Mutating a nanobody against an antibiotic biosynthesis monooxygenase

The target is an antibiotic biosynthesis monooxygenase from Microbacteriaceae, possibly a single domain of it.

Target sequence: MIVITGGVAVSPDEVAAISAAAADFAAECRKEAGNIDYRLSWDISEPNRIVLNEAWDDVPSYDLHTTQPHVAAWTTLIAAASLEAPAFTKYTATPYTP

Starting nanobody, numbered sequentially along the chain: EVQLVESGGGTVQPGGSLRLSCEVSGTDIDQYIVGWDRQAPGKQRELVATIITRHSIEYADSVKGRFAISRDKDKNTVYLEMNNLKPEDTAVYYCDVEPFLLPGDPDSRSWGQGTQVTVSS

Backbone model:
Amino acid sequence: MIVITGGVAVSPDEVAAISAAAADFAAECRKEAGNIDYRLSWDISEPNRIVLNEAWDDVPSYDLHTTQPHVAAWTTLIAAASLEAPAFTKYTATPYTP
Amino acid sequence: EVQLVESGGGTVQPGGSLRLSCEVSGTDIDQYIVGWDRQAPGKQRELVATIITRHSIEYADSVKGRFAISRDKDKNTVYLEMNNLKPEDTAVYYCDVEPFLLPGDPDSRSWGQGTQVTVSS
Repeated sequence: MIVITGGVAVSPDEVAAISAAAADFAAECRKEAGNIDYRLSWDISEPNRIVLNEAWDDVPSYDLHTTQPHVAAWTTLIAAASLEAPAFTKYTATPYTP
Repeated sequence: EVQLVESGGGTVQPGGSLRLSCEVSGTDIDQYIVGWDRQAPGKQRELVATIITRHSIEYADSVKGRFAISRDKDKNTVYLEMNNLKPEDTAVYYCDVEPFLLPGDPDSRSWGQGTQVTVSS
């Protein structure tokens, strides 16, 4: 499976508006074929940093996700509010089972 | 498909001015980090100016105060105003775009064919 984690700092004035849009966007992402999970959160220690955690079955499912209209719409919204370039890390991962 | 067309290059004397334009098609530039790079003969490509977000614009130290990057979303175009040009500004100038939320994959960045700027006395 593919796991992505990362985030970006946004203008503090945008936090409330972003929260509403983020909830709707994350819910739409979780309906996509091959999505395992898609979560957007605020960092407790940095309340204007939105944190992303997502997981996908495979690379083709993730690649298809990147082309979706709701991703383009979210990108326009979050880019307008962001203070910096976002940073993400992608992993090939397997659930840990001791 | 994202396509980039640079224009506005030319030959000017030291102290002159040029305005570079980069028309972007196939996408909305509001979804992108946009910028200008340059490459002089025999040198590595270097960053000139970048609009990361409307809140974060960066310039190379060598051009700060002389160059200004801007964009016009209605024309889907990125500009570089270059003032007080110096011989060391002679290079091919490239427009570049990188998707804002599709992280730094080397294949995600798009470049134009470039426009030549020559500053000579």

All structures and binding changes described here are computed predictions, not experimental observations.

Trial 1. H55F replaces a CDR2 histidine that hydrogen-bonds to the target's Ser11 and rests against Leu83. The mutation is predicted to favor binding strongly, and this variant becomes the working design. Phe55 gives up the hydrogen bond but lies against both residues. A larger, nonpolar ring probably covers this patch better than a polar imidazole does.

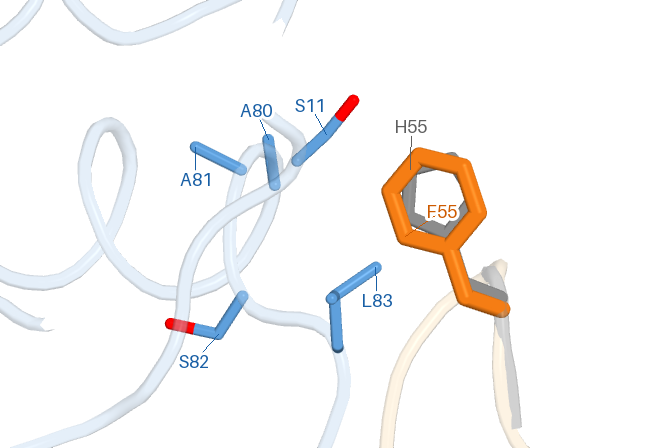
H55F near the target's Ser11 and Leu83, with the old side chain gray, the new one orange and target residues blue. Throughout, dashed lines are the polar contacts of just the one model drawn; the text counts only contacts that most of the models share.

Trial 2. I52L+T53I alters CDR2, where Ile52 touches the target's Glu84 and Ala85, and Thr53 touches Ser82 and Glu84 while hydrogen-bonding to the Ser82 backbone. The complex is predicted to form much less readily, and the pair is dropped. No reliable binding arrangement emerges. Losing the threonine hydroxyl is a plausible cause, but the mutations cannot be separated here.

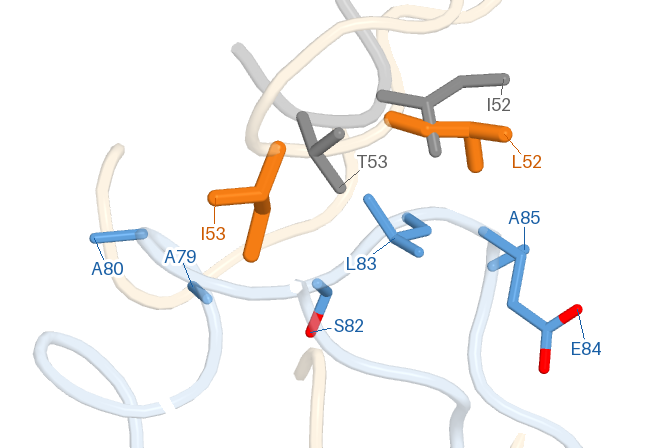
I52L+T53I beside the target's Ser82, Glu84 and Ala85.

Trial 3. Q31L+L102S changes Gln31 in CDR1, which meets the target's helical Ala72 and Thr75, and Leu102 in CDR3, which meets Thr66. In silico, affinity is on par with the working design, which stays unchanged. Leu31 adds contact with Thr76, Ser102 has no stable partner, and the binder's Leu101 loses the target's Ile78. Either the changes matter little or they offset each other.

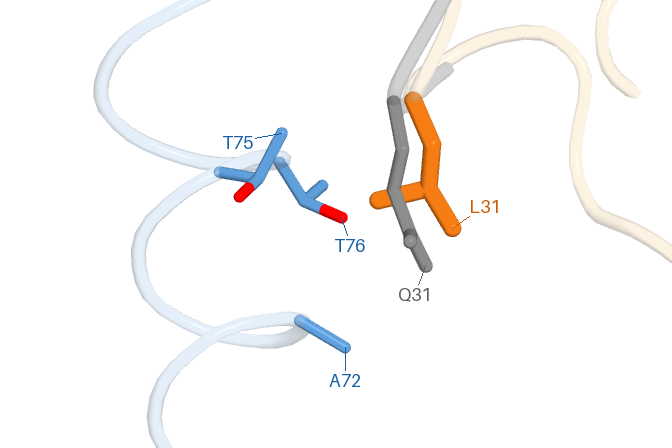
Q31L beside the target's Ala72, Thr75 and Thr76.

Trial 4. L101P replaces a CDR3 leucine lying against the target's Thr75, Ile78 and Phe88. The mutation is predicted to disfavor binding strongly and is discarded. Pro101 reaches only the target's Pro86. The binder's Gln31 loses Ala72 and Thr75, its Phe100 trades Ile78 for Thr75, and its Pro103 gains Ile4. Short, rigid proline probably both underfills the hydrophobic site and reshapes the loop.

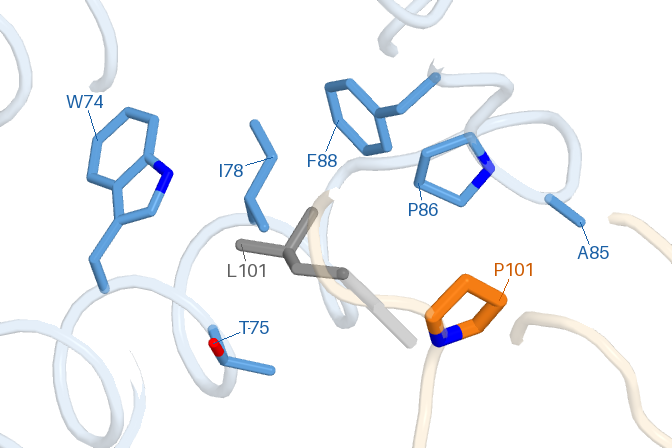
L101P among the target's Thr75, Ile78, Pro86 and Phe88.

Trial 5. F55L exchanges the ring covering the target's Ser11 and Leu83 for a branched aliphatic side chain. In the model, the complex forms far less readily, so Phe55 stays. Leu55 only grazes Ser82 and Leu83, and the binder's Arg54 loses its salt bridge to the target's Glu14. Hydrophobicity alone seems insufficient; a flat ring may also help position its neighbor.

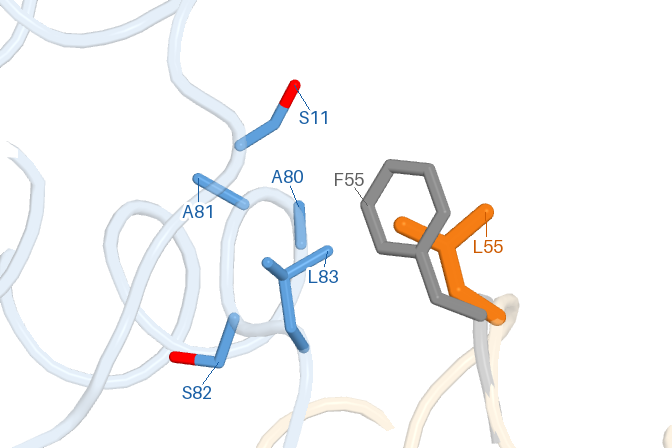
F55L near the target's Ser11, Ser82 and Leu83.

Trial 6. P99A changes a CDR3 proline that has no lasting contact with the target. Computed affinity improves over the working design, and Ala99 is carried forward. Alanine makes no lasting contact either, so contacts do not explain the gain. A less constrained backbone may let the adjacent Phe100 and Leu101 settle more comfortably.

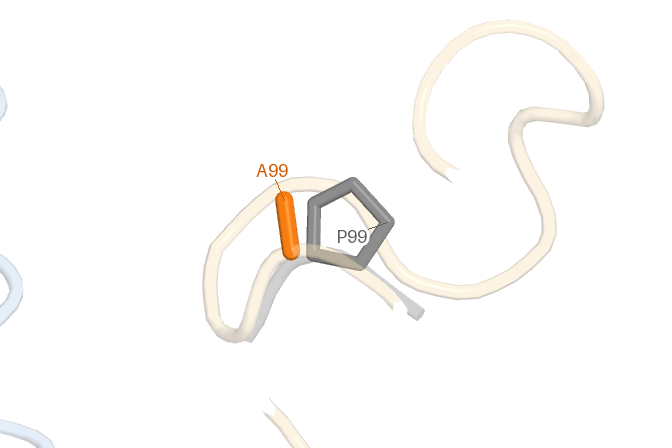
P99A, with no target residue close enough to be drawn.

Trial 7. I33K+T53E puts charges in place of CDR1's Ile33, which brushes the target's Ala85, and Thr53, which hydrogen-bonds to the target's Ser82 backbone. The pair is predicted to disfavor binding strongly and is not kept. The model cannot place this variant with confidence. Either charge might be costly to bury, and Glu53 could also repel the target's Glu84.

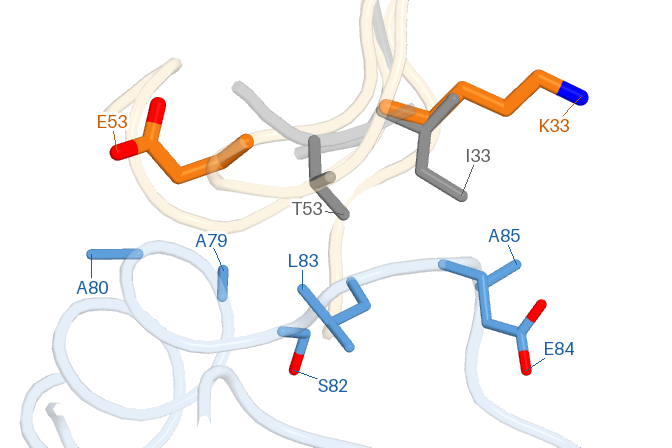
I33K+T53E laid onto the earlier design's pose, near the target's Ser82, Glu84 and Ala85.

Trial 8. L102I swaps the leucine touching the target's Thr66 for its isomer. The complex is expected to form less readily, so Leu102 remains. Ile102 leaves Thr66 and only skims the target's Tyr62. Since serine also lost Thr66 in the neutral pair of trial 3, that loss may not be the whole explanation; branching near the backbone could fit poorly here.

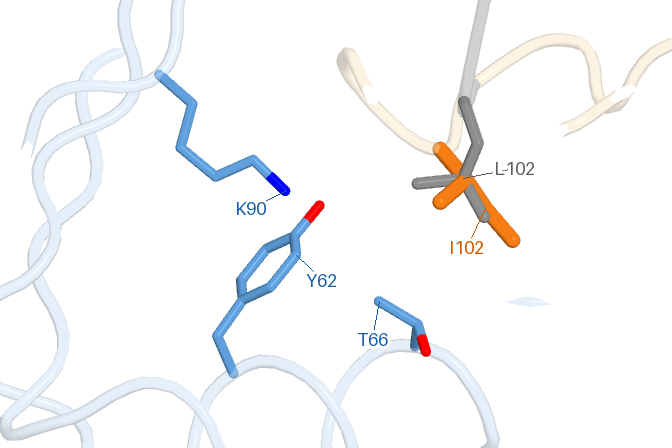
L102I near the target's Tyr62, Thr66 and Lys90.

Trial 9. D30Q replaces a CDR1 aspartate in glancing contact with the target's Thr75, Thr76 and Ala79. Modelled affinity is about level with the working design, and the mutation is not adopted. Gln30 rests more fully against Thr76. This position probably lies at the rim, where neither the charge nor a little extra contact matters much.

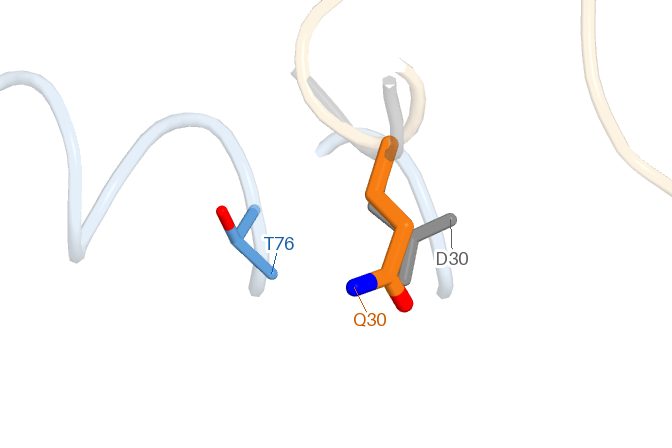
D30Q beside the target's Thr76.

Trial 10. T53E, now alone, replaces the threonine that sits against the target's Ser82 and Glu84. It is predicted to disfavor binding sharply and is rejected. Again there is no dependable model of the complex, so this mutation suffices for a loss like that in trial 7. Glutamate is longer than threonine and, lacking its hydroxyl, presumably cannot donate the hydrogen bond to the Ser82 backbone.

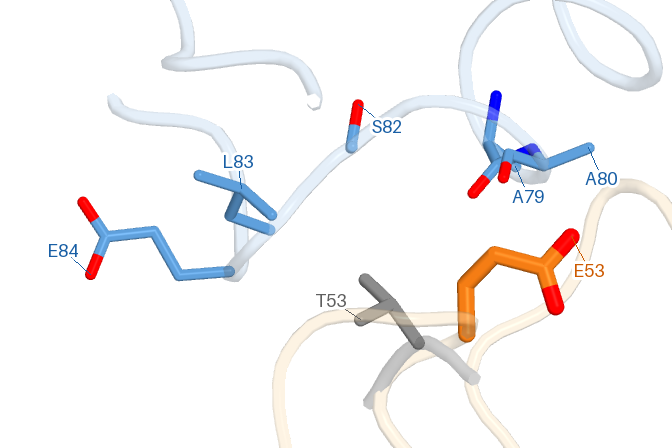
T53E laid onto the earlier design's pose, near the target's Ser82 and Glu84.

Trial 11. F100Y adds a hydroxyl to the CDR3 ring nestled among the target's Ile78, Ala79, Ser82 and Pro86. The complex is predicted to form much less readily, and Phe100 is retained. Tyr100 hydrogen-bonds to Ser82 and the Glu84 backbone and touches Thr75, Ala79 and Pro86, but both it and the binder's Leu101 lose Ile78. The hydroxyl probably displaces the ring, at a cost the hydrogen bonds do not repay.

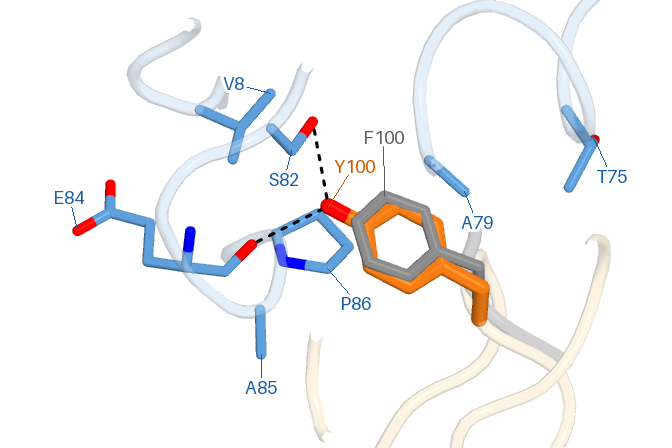
F100Y among the target's Thr75, Ala79, Ser82, Glu84 and Pro86.

Trial 12. F55R+L102S replaces Phe55, now against the target's Ser11, Ser82 and Leu83, and Leu102, against Thr66. In silico, affinity falls far below that of the working design, and neither mutation is kept. Arg55 retains only Leu83, while Ser102 finds no consistent contact. Because L102S was tolerated alongside Q31L, losing the ring is the likelier cause, though it is not isolated here.

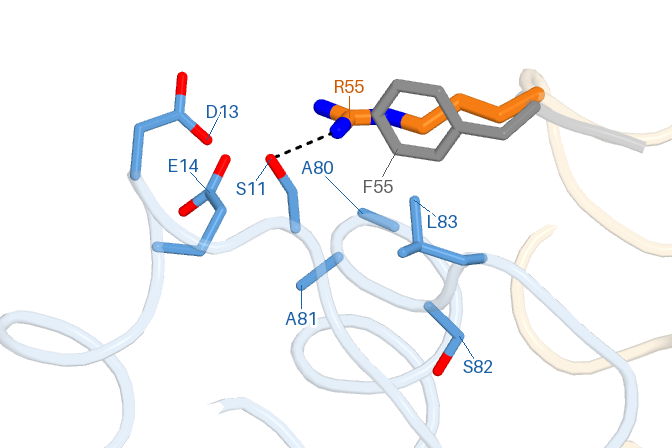
F55R near the target's Ser11, Glu14, Ser82 and Leu83.

Trial 13. T53L puts an uncharged, nonpolar side chain in place of the threonine hydrogen-bonded to the target's Ser82 backbone. The mutation is predicted to disfavor binding heavily, so Thr53 stays. The variant's placement on the target is uncertain. With leucine faring as poorly as glutamate, the site probably needs small size, a hydroxyl or both.

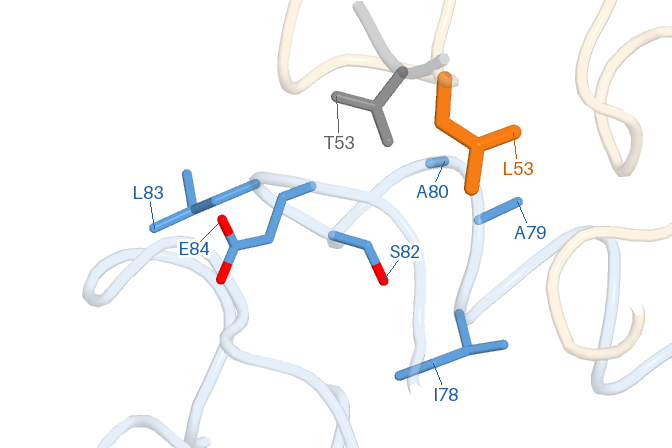
T53L laid onto the earlier design's pose, near the target's Ser82, Leu83 and Glu84.

Trial 14. F55L again removes the ring from the target's Ser11, Ser82 and Leu83, this time with Ala99 in the binder. The modelled complex forms far less readily, and the mutation is set aside. As before, Leu55 makes only faint contact with Ser82 and Leu83, and the binder's Arg54 parts from the target's Glu14. The preference for a ring appears independent of the CDR3 change.

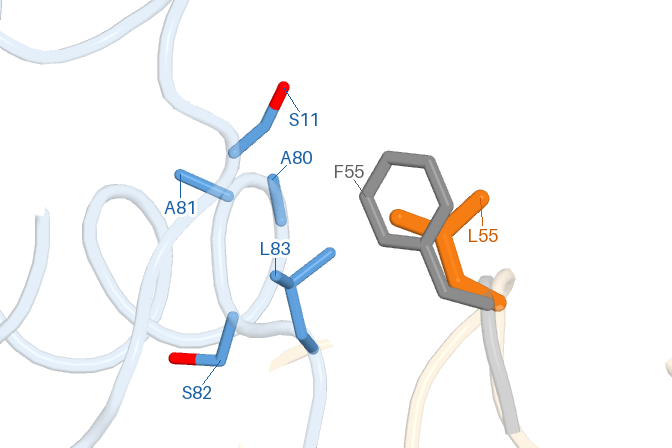
F55L beside the target's Ser11, Ser82 and Leu83.

Trial 15. Q31K+I52P changes Gln31, which touches the target's Ala72, Thr75 and Thr76, and Ile52, which touches Glu84 and Ala85. Predicted affinity declines steeply, leaving the working design as it was. Lys31 loses Ala72 and Pro52 loses Glu84, while the binder's Thr53 gains contact with the target's Leu83 and a hydrogen bond to its backbone. Proline may distort CDR2, but the lysine could also contribute.

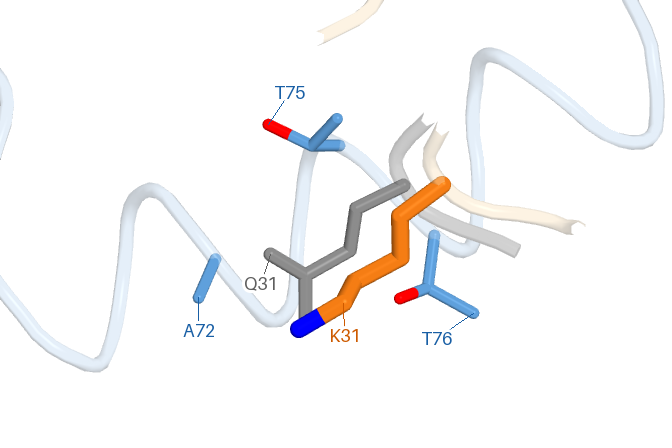
Q31K beside the target's Ala72, Thr75 and Thr76.

Trial 16. D30E+F100L lengthens Asp30, which skirts the target's Thr75, Thr76 and Ala79, and shrinks Phe100, which sits among Ile78, Ala79, Ser82 and Pro86. The pair is predicted to disfavor binding strongly and is dropped. No trustworthy arrangement is found. Position 30 tolerated glutamine, so removing the ring is the more likely cause, although neither mutation is tested alone.

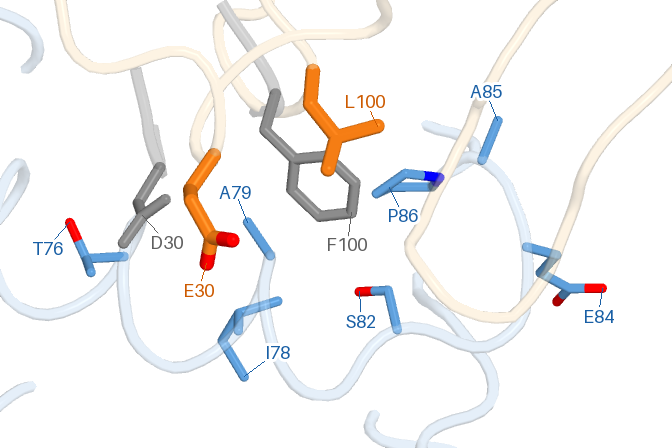
D30E+F100L near the target's Thr76, Ile78, Ala79, Ser82 and Pro86.

Trial 17. L101P, now with Ala99 in the binder, again replaces the leucine against the target's Thr75, Ile78 and Phe88. The complex is expected to form much less readily, so Leu101 is kept. This time the model settles on no convincing fit. Removing the nearby proline apparently does not make room for one here, where leucine's reach probably matters.

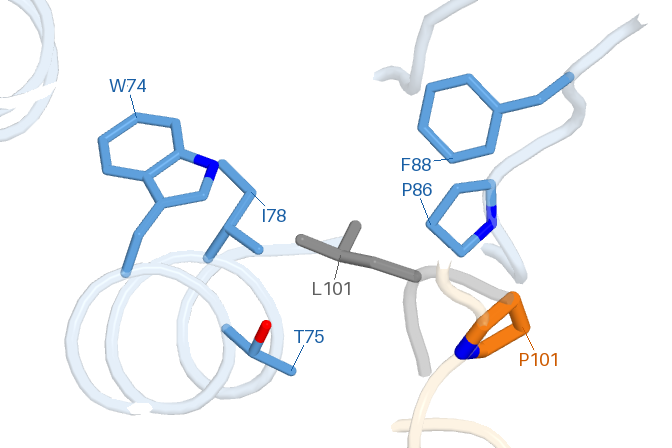
L101P near the target's Thr75, Ile78 and Phe88.

Trial 18. L102R+P103I changes the CDR3 residues Leu102, against the target's Thr66, and Pro103, against its Pro86 and Phe88. In silico, affinity improves over the working design, and both mutations are carried forward. Arg102 keeps Thr66, while Ile103 keeps only Pro86, so these contacts do not explain the gain. A freer loop or better solvation at position 102 might, but neither mutation can be credited alone.

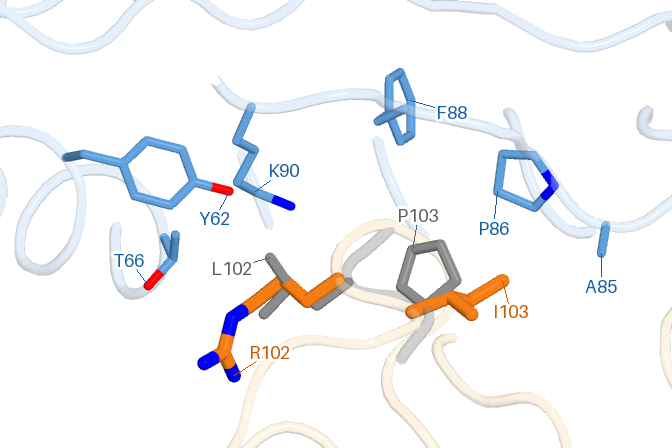
L102R+P103I near the target's Thr66, Pro86, Phe88 and Lys90.

The best design overall carries H55F+P99A+L102R+P103I and is predicted to bind far better than the starting nanobody. Its interface is modelled with confidence and includes a salt bridge from the binder's Asp105 to the target's Lys90.

Final sequence: EVQLVESGGGTVQPGGSLRLSCEVSGTDIDQYIVGWDRQAPGKQRELVATIITRFSIEYADSVKGRFAISRDKDKNTVYLEMNNLKPEDTAVYYCDVEAFLRIGDPDSRSWGQGTQVTVSS

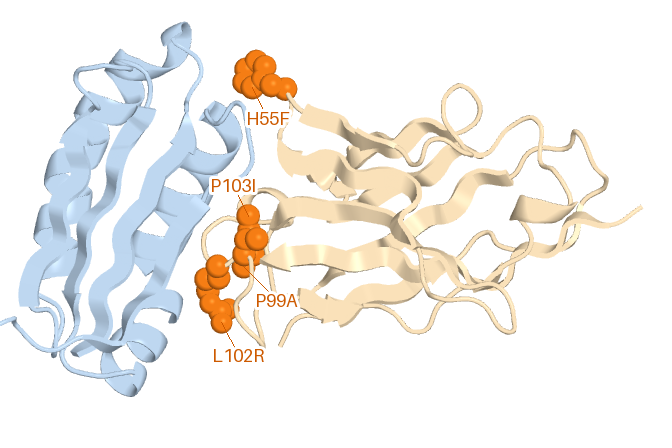
The final complex, with the target pale blue, the binder pale orange and the side chains that differ from the start as orange spheres.

The predictions favor a binder that grips the target's stretch from Thr75 to Phe88 with both CDR2 and CDR3. In CDR2, they favor small, hydroxyl-bearing Thr53 at the target's Ser82 backbone and aromatic Phe55 over Ser11 and Leu83, with Arg54 between them pairing with the target's Glu14. In CDR3, they favor Phe100 against the target's Ile78, Ala79 and Pro86, and Leu101 against Thr75, Ile78 and Phe88. Alanine is preferred to proline at binder position 99, and Arg102 with Ile103 is favored as a pair, while position 30 appears more permissive.

The predictions argue against larger or charged side chains at binder position 53, a nonaromatic residue at 55, tyrosine at 100, proline at 101 and isoleucine at 102. At positions 55 and 100, they favor a well-seated nonpolar ring over extra hydrogen bonds.